# Fitting a nanobody around the cysteine of a DUF4258 protein

A lone cysteine at the end of a helix marks this site on a DUF4258 domain-containing protein from Clostridia. The binder is a 117-residue nanobody, numbered sequentially rather than by an antibody scheme. All structures and binding outcomes here are computational estimates, and none has been measured.

Target sequence: MKLRFTAHAEKQLIERKLDKKLVGETVCNPERIIPQGQDVLIYQKVYKETGKEYLLRVAVKLSGDSHVVLTAYKTSKIKKYGGDKS

Starting nanobody: QVQLQESGGGLVQPGGSLRLSCAASGSTFSINPMGWYRQAPGKQRELVAAIFKGGRTLYADSVKGRFTISRDNAKNTVYLQMNSLKPEDTAVYYCTAIDKTDYTFYWGQGTQVTVSS

Co-folded model of the target and the binder:
């Protein structure tokens, strides 16, 4: 099953100026995967942009064989989510 | 299409060991990573371990130091060595593989691991 995006997630990516390719990379090559309950996993990876580090966090719902992106966001609070322990 | 074939599950006493295998066949050129998830009755499916072609690994905190994932790239096969097994490791273990070019996720049929005295 291919990675899919909800309509809400599609809208959030546009509003947050997040590239779907970066989200796909994070899901396929994460530094950490954190269970969140209700069949949701958080895939996360640290990325570097000029002078700054960000943690990209991607919430994915597992439903049978389906992987559905529910939301994604960048945060500078890397230590809060264990991002510096990869 | 990619097919995953799992083997190695079974019944074992606490403190025992099992080795799971999963062979990938078909259009496997772009497969990266491969790994294992597990699901116990009444619980959500969770990552156990993953391995990338370059050798990088990920482990759930609950299995670190007890489980070792390895990969034979020539055979497109991953192995999960499970040592010091505990009753809480009882679950159906699913092999997984991801095609990194189109993000297709593949799942095996699952193999039961039961840790009970």
């Amino acid at each position: 099953m291919k990675l899919r995006f909800t309509a809400h997630a599609e809208k959030q990516l546009i509003e947050r100026k997040l590239d779907k390719k970066l989200v796909g990379e994070t899901v396929c090559n994460p530094e950490r995967i954190i269970p969140q309950g209700q069949d949701v996993l958080i895939y996360q990876k640290v990325y570097k942009e000029t002078g700054k580090e960000y943690l990209l966090r991607v919430a994915v719902k597992l439903s049978g064989d389906s992987h559905v992106v529910l939301t994604a966001y960048k945060t500078s609070k890397i230590k809060k989510y264990g991002g510096d322990k990869s | 299409q990619v097919q995953l074939q799992e083997s190695g599950g079974g019944l074992v006493q606490p403190g025992g060991s099992l080795r799971l295998s999963c062979a990938a066949s078909g259009s496997t050129f772009s497969i990266n990573p491969m790994g294992w998830y597990r699901q116990a009755p009444g619980k959500q499916r969770e990552l156990v371990a993953a391995i990338f072609k370059g050798g990088r690994t990920l482990y759930a905190d609950s299995v670190k130091g007890r489980f070792t994932i390895s990969r034979d790239n020539a055979k497109n096969t991953v192995y999960l060595q499970m040592n010091s097994l505990k009753p809480e490791d009882t679950a159906v273990y699913y092999c997984t593989a991801i095609d990194k070019t189109d993000y297709t996720f593949y799942w095996g049929q699952g193999t039961q691991v039961t840790v009970s005295s």

That cysteine is target C28. At the start, the binder's P33, I98 and Y103 gather around it, CDR3 runs along the target's N-terminus, and CDR2 meets target N29 and P30. Each round modifies the best design so far, which I call the parent.

## The helix and its flanks

Round 1 combines P33→L in CDR1 with Y103→L in CDR3, and predicted affinity rises over the starting design. Binder L103 keeps the tyrosine's backbone hydrogen bond to target L3 and its packing against L3, G24 and C28, so this patch apparently does not require a ring. Binder L33 only grazes target C28 and P30, where proline rested on C28, while binder N32 gains a hydrogen bond to the C28 backbone. Neither replacement can take sole credit, and both carry forward.

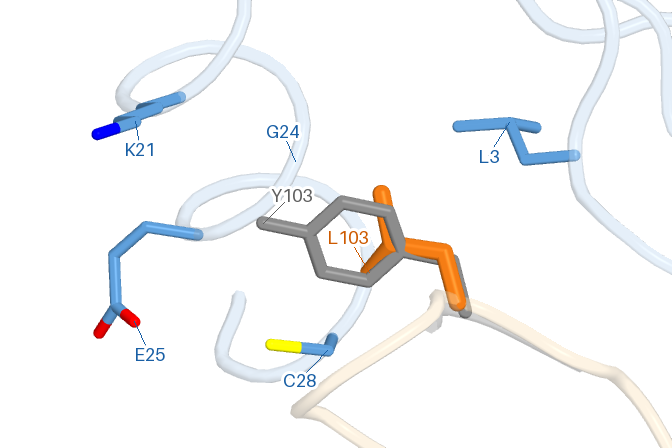
Y103→L beside target L3, G24 and C28, with the old side chain gray, the new one orange and target residues blue. Each close-up shows one of several predicted models, with close polar atoms joined by dashes; a bond that most other predictions lack is treated as absent in the text.

In round 2, with L58→V in CDR2 and L103→F in place, the binder is predicted to fall far short of the parent. The leucines lay against target E31 and I33, and against L3, G24 and C28, respectively, but the variant cannot be placed reliably. Valine may have too little reach, or phenylalanine may fit poorly, although tyrosine occupied that spot originally. The parent stays.

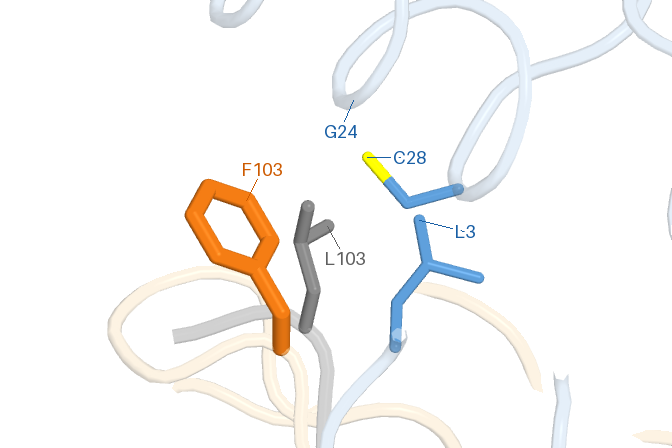
L103→F laid onto the parent's pose, near target L3, G24 and C28.

Round 3's variant, N32→G in CDR1 plus D102→T in CDR3, is predicted to bind less strongly and is dropped. Glycine gives up the hydrogen bond to the target's C28 backbone and makes no lasting contact, while binder position 102 skims target K2 either way. I suspect the glycine, which may also loosen the loop, but this pair cannot establish that.

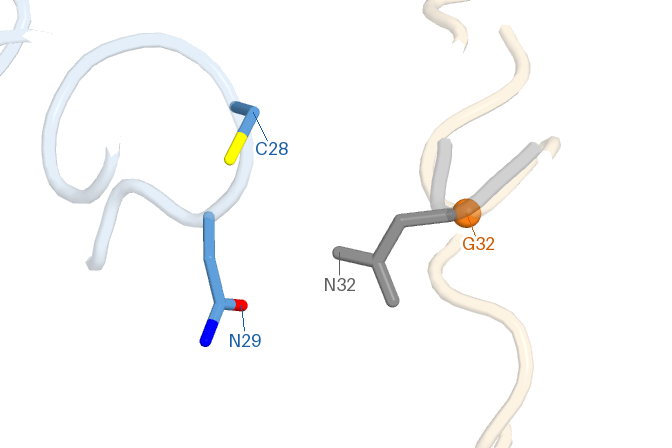
N32→G next to target C28 and N29.

Round 4 makes L58→W alone, and predicted affinity falls. Where leucine lay against target E31 and I33, tryptophan contacts I33 and P35 and hydrogen-bonds to the I33 backbone. Other contacts appear, including a salt bridge from binder R45 to target D65. However, binder F52 and R56 lose target N29, and binder Y37 loses its hydrogen bond to target Y43. The big ring seems to fit at its neighbours' expense, so leucine stays.

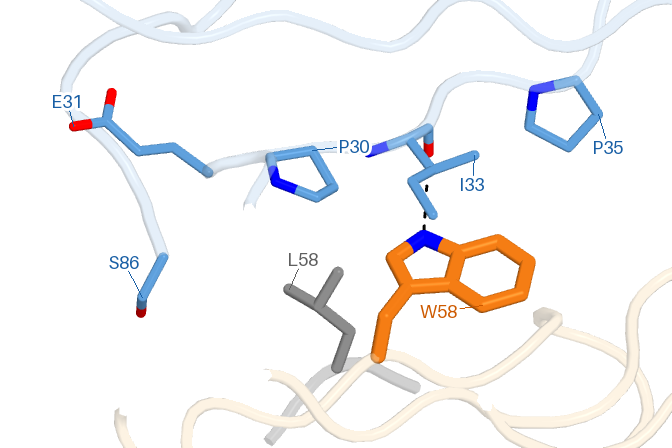
L58→W beside target E31, I33 and P35.

## CDR3 and CDR2 on either side of the cysteine

With I98→N and L103→S in CDR3, round 5 is predicted to underperform the parent badly. Both original side chains touched target C28, with the leucine also covering target L3 and G24, and no dependable binding mode emerges without them. Polar groups are plausibly poor partners for this hydrophobic patch, though their separate effects are unknown. Neither is kept.

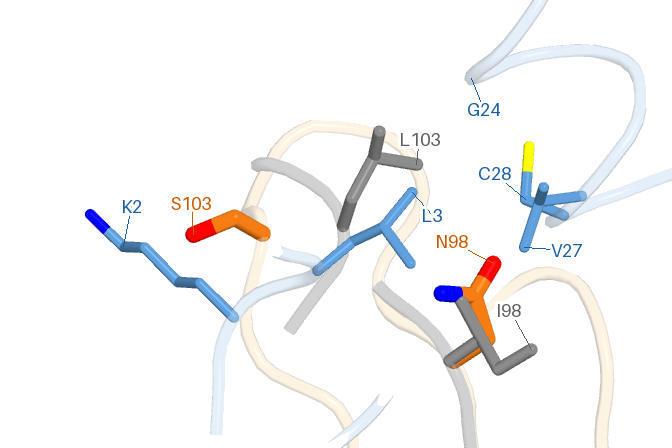
I98→N and L103→S laid onto the parent's pose, near target L3, G24, V27 and C28.

Round 6's I98→F variant is expected to bind far less strongly, and it too is discarded. Isoleucine sat against target C28, whereas the phenylalanine version has no trustworthy placement. Since both are hydrophobic, I infer that shape matters here: a broad, rigid ring may not fit where a compact branched chain does.

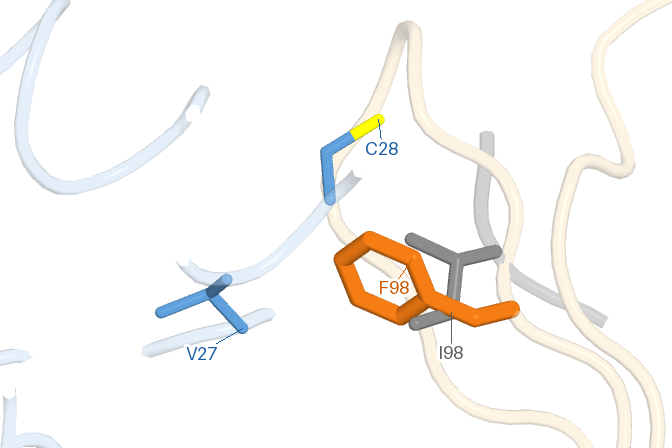
I98→F near target V27 and C28.

Round 7 pairs R56→T in CDR2 with D102→S, and expected affinity drops sharply. Arginine hydrogen-bonded to target N29 and the P30 backbone, while the aspartate only brushed target K2. The variant's position is too uncertain to give new contacts. Threonine's much shorter reach is the likelier problem, although it is not tested alone, and the parent stands.

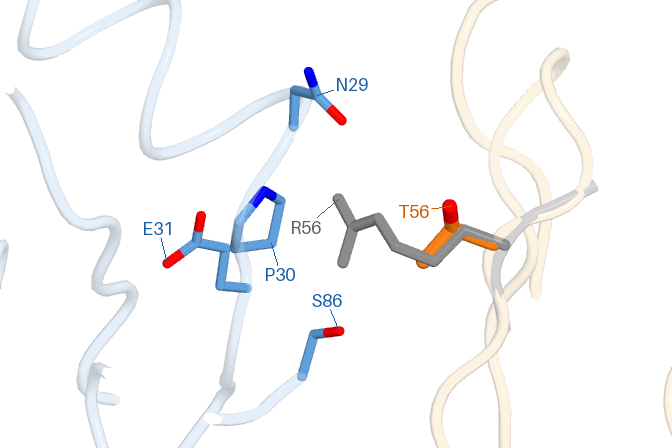
R56→T laid onto the parent's pose, near target N29, P30 and E31.

In round 8, with L58→W and the CDR3 replacement T104→Q, the modelled binder lags far behind the parent. Leucine's contacts with target E31 and I33, and threonine's light touch on target M1 and K2, give way to an unresolved arrangement. Tryptophan alone was less damaging, so the longer glutamine may add a penalty, at least in this combination. Both are dropped.

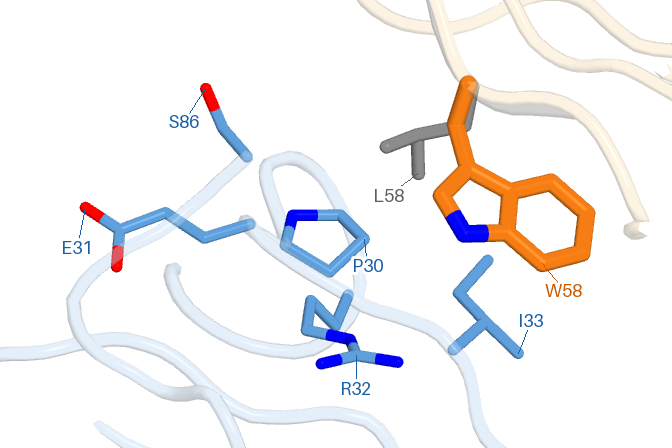
L58→W laid onto the parent's pose, near target E31, R32 and I33.

Round 9's N32→A variant is predicted to bind more strongly, and it becomes the parent. Asparagine's hydrogen bond to the target's C28 backbone is replaced by only a faint touch on C28, so contacts alone do not explain the gain. Perhaps that bond never repaid the cost of stripping water from the amide. Alanine avoids this cost while keeping the backbone more restrained than glycine would.

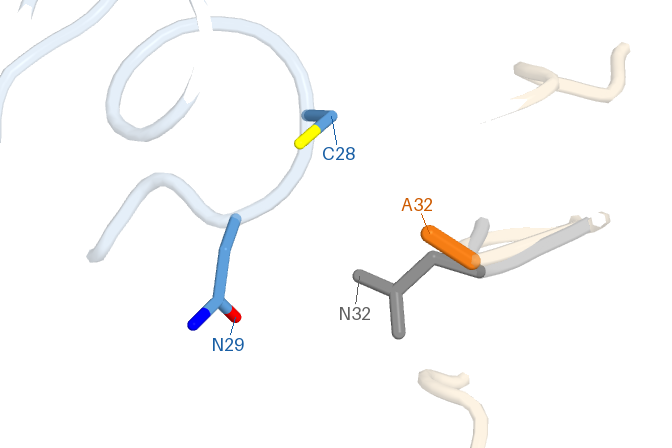
N32→A next to target C28 and N29.

Round 10 combines L103→F with F105→Y in CDR3, and predicted affinity falls steeply. In the parent, these positions make backbone hydrogen bonds to target L3 and M1, and binder F105 nestles against target L3, V27 and H67. No reliable complex is found for the variant, which is set aside. Tyrosine's hydroxyl may be awkward to bury there, but phenylalanine at 103 is common to this round and round 2, so either could be responsible.

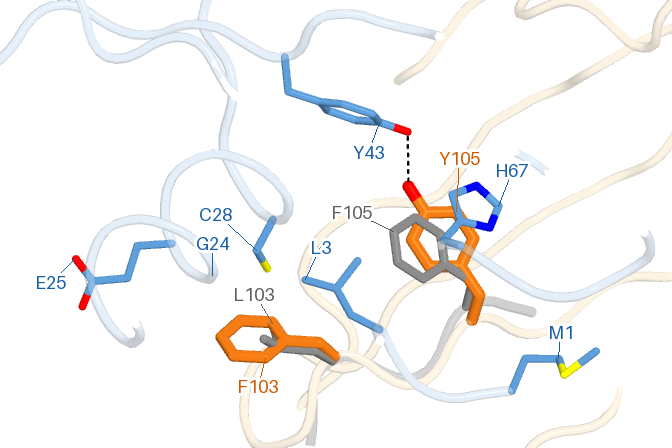
L103→F and F105→Y among target M1, L3, G24, C28 and H67.

With F52→T in CDR2, round 11 is predicted to outbind the parent. Threonine keeps phenylalanine's contact with target N29 but releases P30. Binder L33 now settles against target C28 and P30 and makes a backbone hydrogen bond with C28, suggesting that removing the ring lets CDR1 move closer. In the framework, binder Y37 loses its hydrogen bond to target Y43, and binder Q44 lets go of target G37. The threonine carries forward.

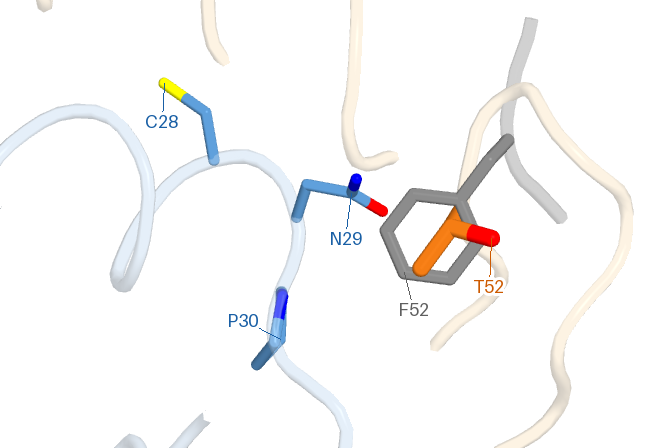
F52→T beside target C28, N29 and P30.

## The target's N-terminal segment

Round 12's D102→T variant is expected to bind about as strongly as the parent and is not adopted. Both side chains merely skim target K2, so the negative charge seems to contribute little. This also points to glycine as the trouble in round 3, although the parent has changed since then.

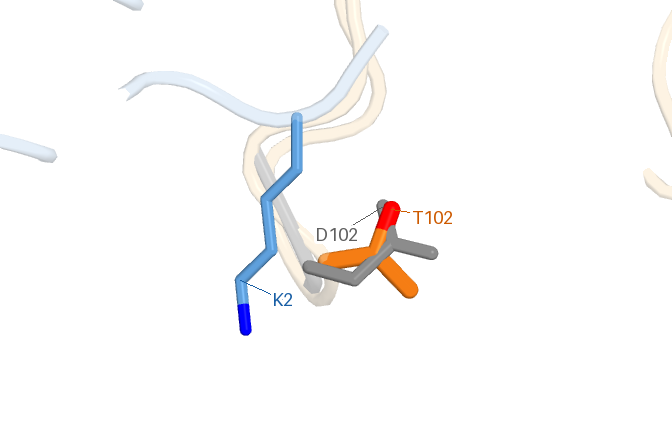
D102→T next to target K2.

For D102→E in round 13, predicted affinity stays about level. The extra methylene turns a glancing contact with target K2 into a salt bridge. Ion pairs at an interface's edge compete with water and restrict flexible side chains, which may cancel the benefit. Aspartate remains.

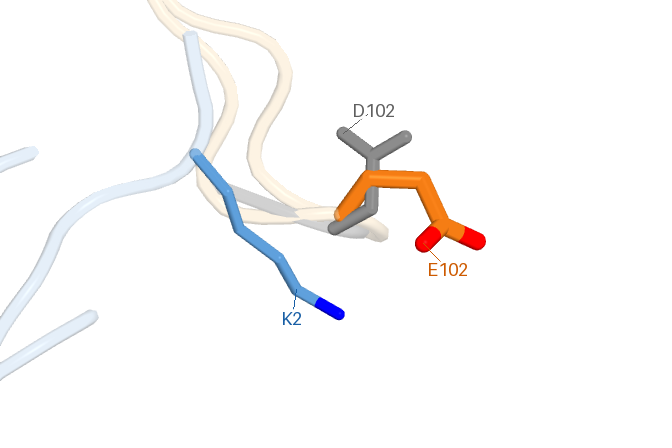
D102→E next to target K2.

With L103→N alone in round 14, the computed binder underperforms the parent by a wide margin. Leucine had a backbone hydrogen bond to target L3 and lay against L3 and G24, but asparagine retains only G24. The binder shifts, and its F105 loses target L3 as well. As the two side chains are similar in size, the likely lesson is that nonpolar packing here holds the backbone pairing in place. Leucine stays.

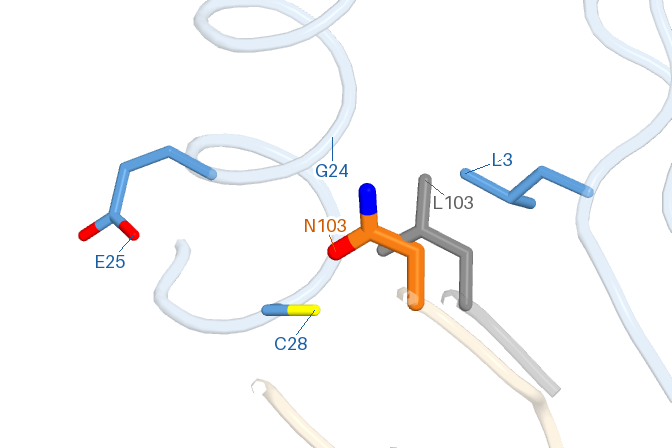
L103→N near target L3, G24 and C28.

## The strand edge and CDR1

Round 15's L58→N variant is predicted to bind more strongly and takes over as parent. Leucine lay against target R32 and I33 by this stage. Asparagine keeps those contacts and adds hydrogen bonds to the backbone of target E31 and I33. An amide can both donate and accept, which suits an exposed strand edge, and it does so without tryptophan's bulk. The same substitution that hurt at binder position 103 finds polar partners here.

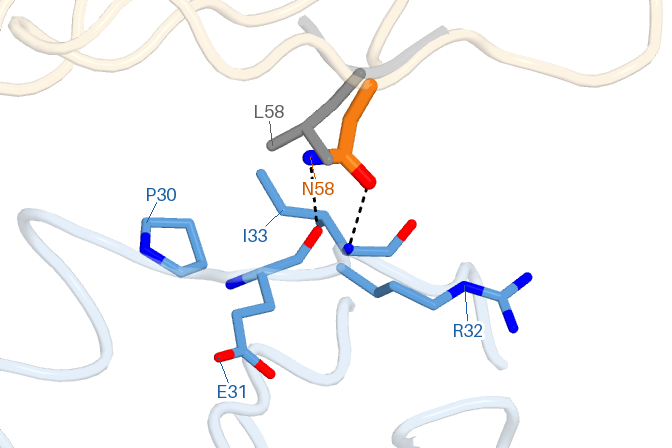
L58→N along target E31, R32 and I33.

For A32→L in round 16, expected affinity falls. Leucine presses against target C28, which alanine only grazed, while binder L103 gains contact with C28 and binder D102 with target K2. These additions do not account for the loss, though crowding around the cysteine is one possibility. Alanine is retained.

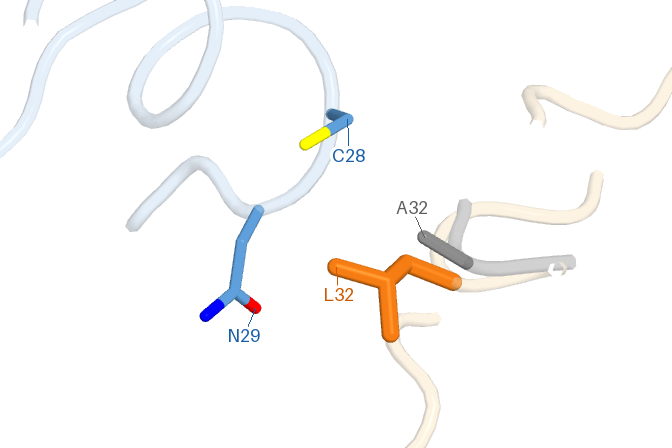
A32→L next to target C28 and N29.

With L33→Y in round 17, the binder is predicted to trail the parent. Leucine covered target C28 and P30. Tyrosine keeps C28 but leaves P30, reaching target V27 and Y43 and hydrogen-bonding to the latter. Leucine's fit over the turn after the helix may be worth more than that extra reach, so it stays.

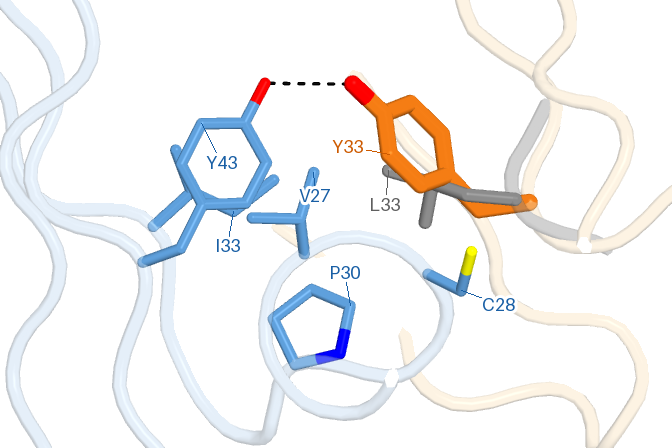
L33→Y among target V27, C28, P30 and Y43.

## The whole interface

The best design overall comes from round 15 and carries N32→A, P33→L, F52→T, L58→N and Y103→L. It is predicted to bind far better than the starting nanobody, with a confidently modelled interface.

Final nanobody: QVQLQESGGGLVQPGGSLRLSCAASGSTFSIALMGWYRQAPGKQRELVAAITKGGRTNYADSVKGRFTISRDNAKNTVYLQMNSLKPEDTAVYYCTAIDKTDLTFYWGQGTQVTVSS

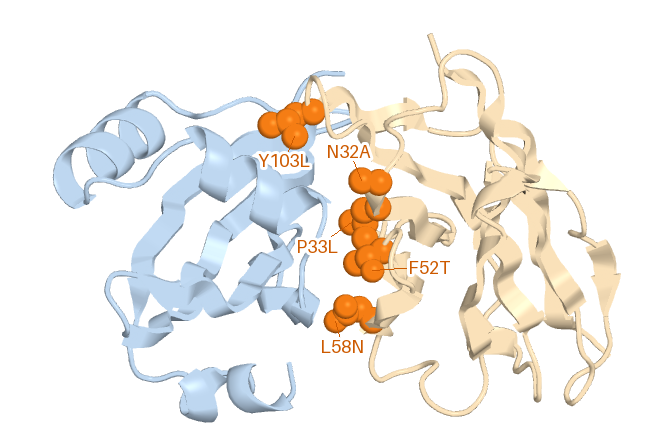
The final complex, with the target pale blue, the binder pale orange and side chains that differ from the start as orange spheres.

The predictions favor aliphatic side chains around the target's helix: binder L33 over C28 and P30, I98 against V27 and C28, and L103 against L3 and G24. Binder L103 and F105 also pair their backbones with target L3 and M1. In the framework, binder Y37, L47 and W107 cover a surface including target I33, L41, L62 and H67, and binder R45 forms a salt bridge with target D65, though none of these positions is varied.

Along target E31 to I33, the predictions favor a compact amide at binder position 58 that can hydrogen-bond to the backbone. They prefer threonine to phenylalanine at 52 and alanine at 32, and give tentative support to keeping arginine at 56. Position 102 accepts aspartate, glutamate or threonine about equally.

They disfavor a polar side chain at binder position 103 and added bulk at 32, 33, 58 or 98. Extra contacts alone do not raise predicted affinity on this target, which seems to prefer modest side chains, nonpolar against its helix and polar where its backbone offers partners.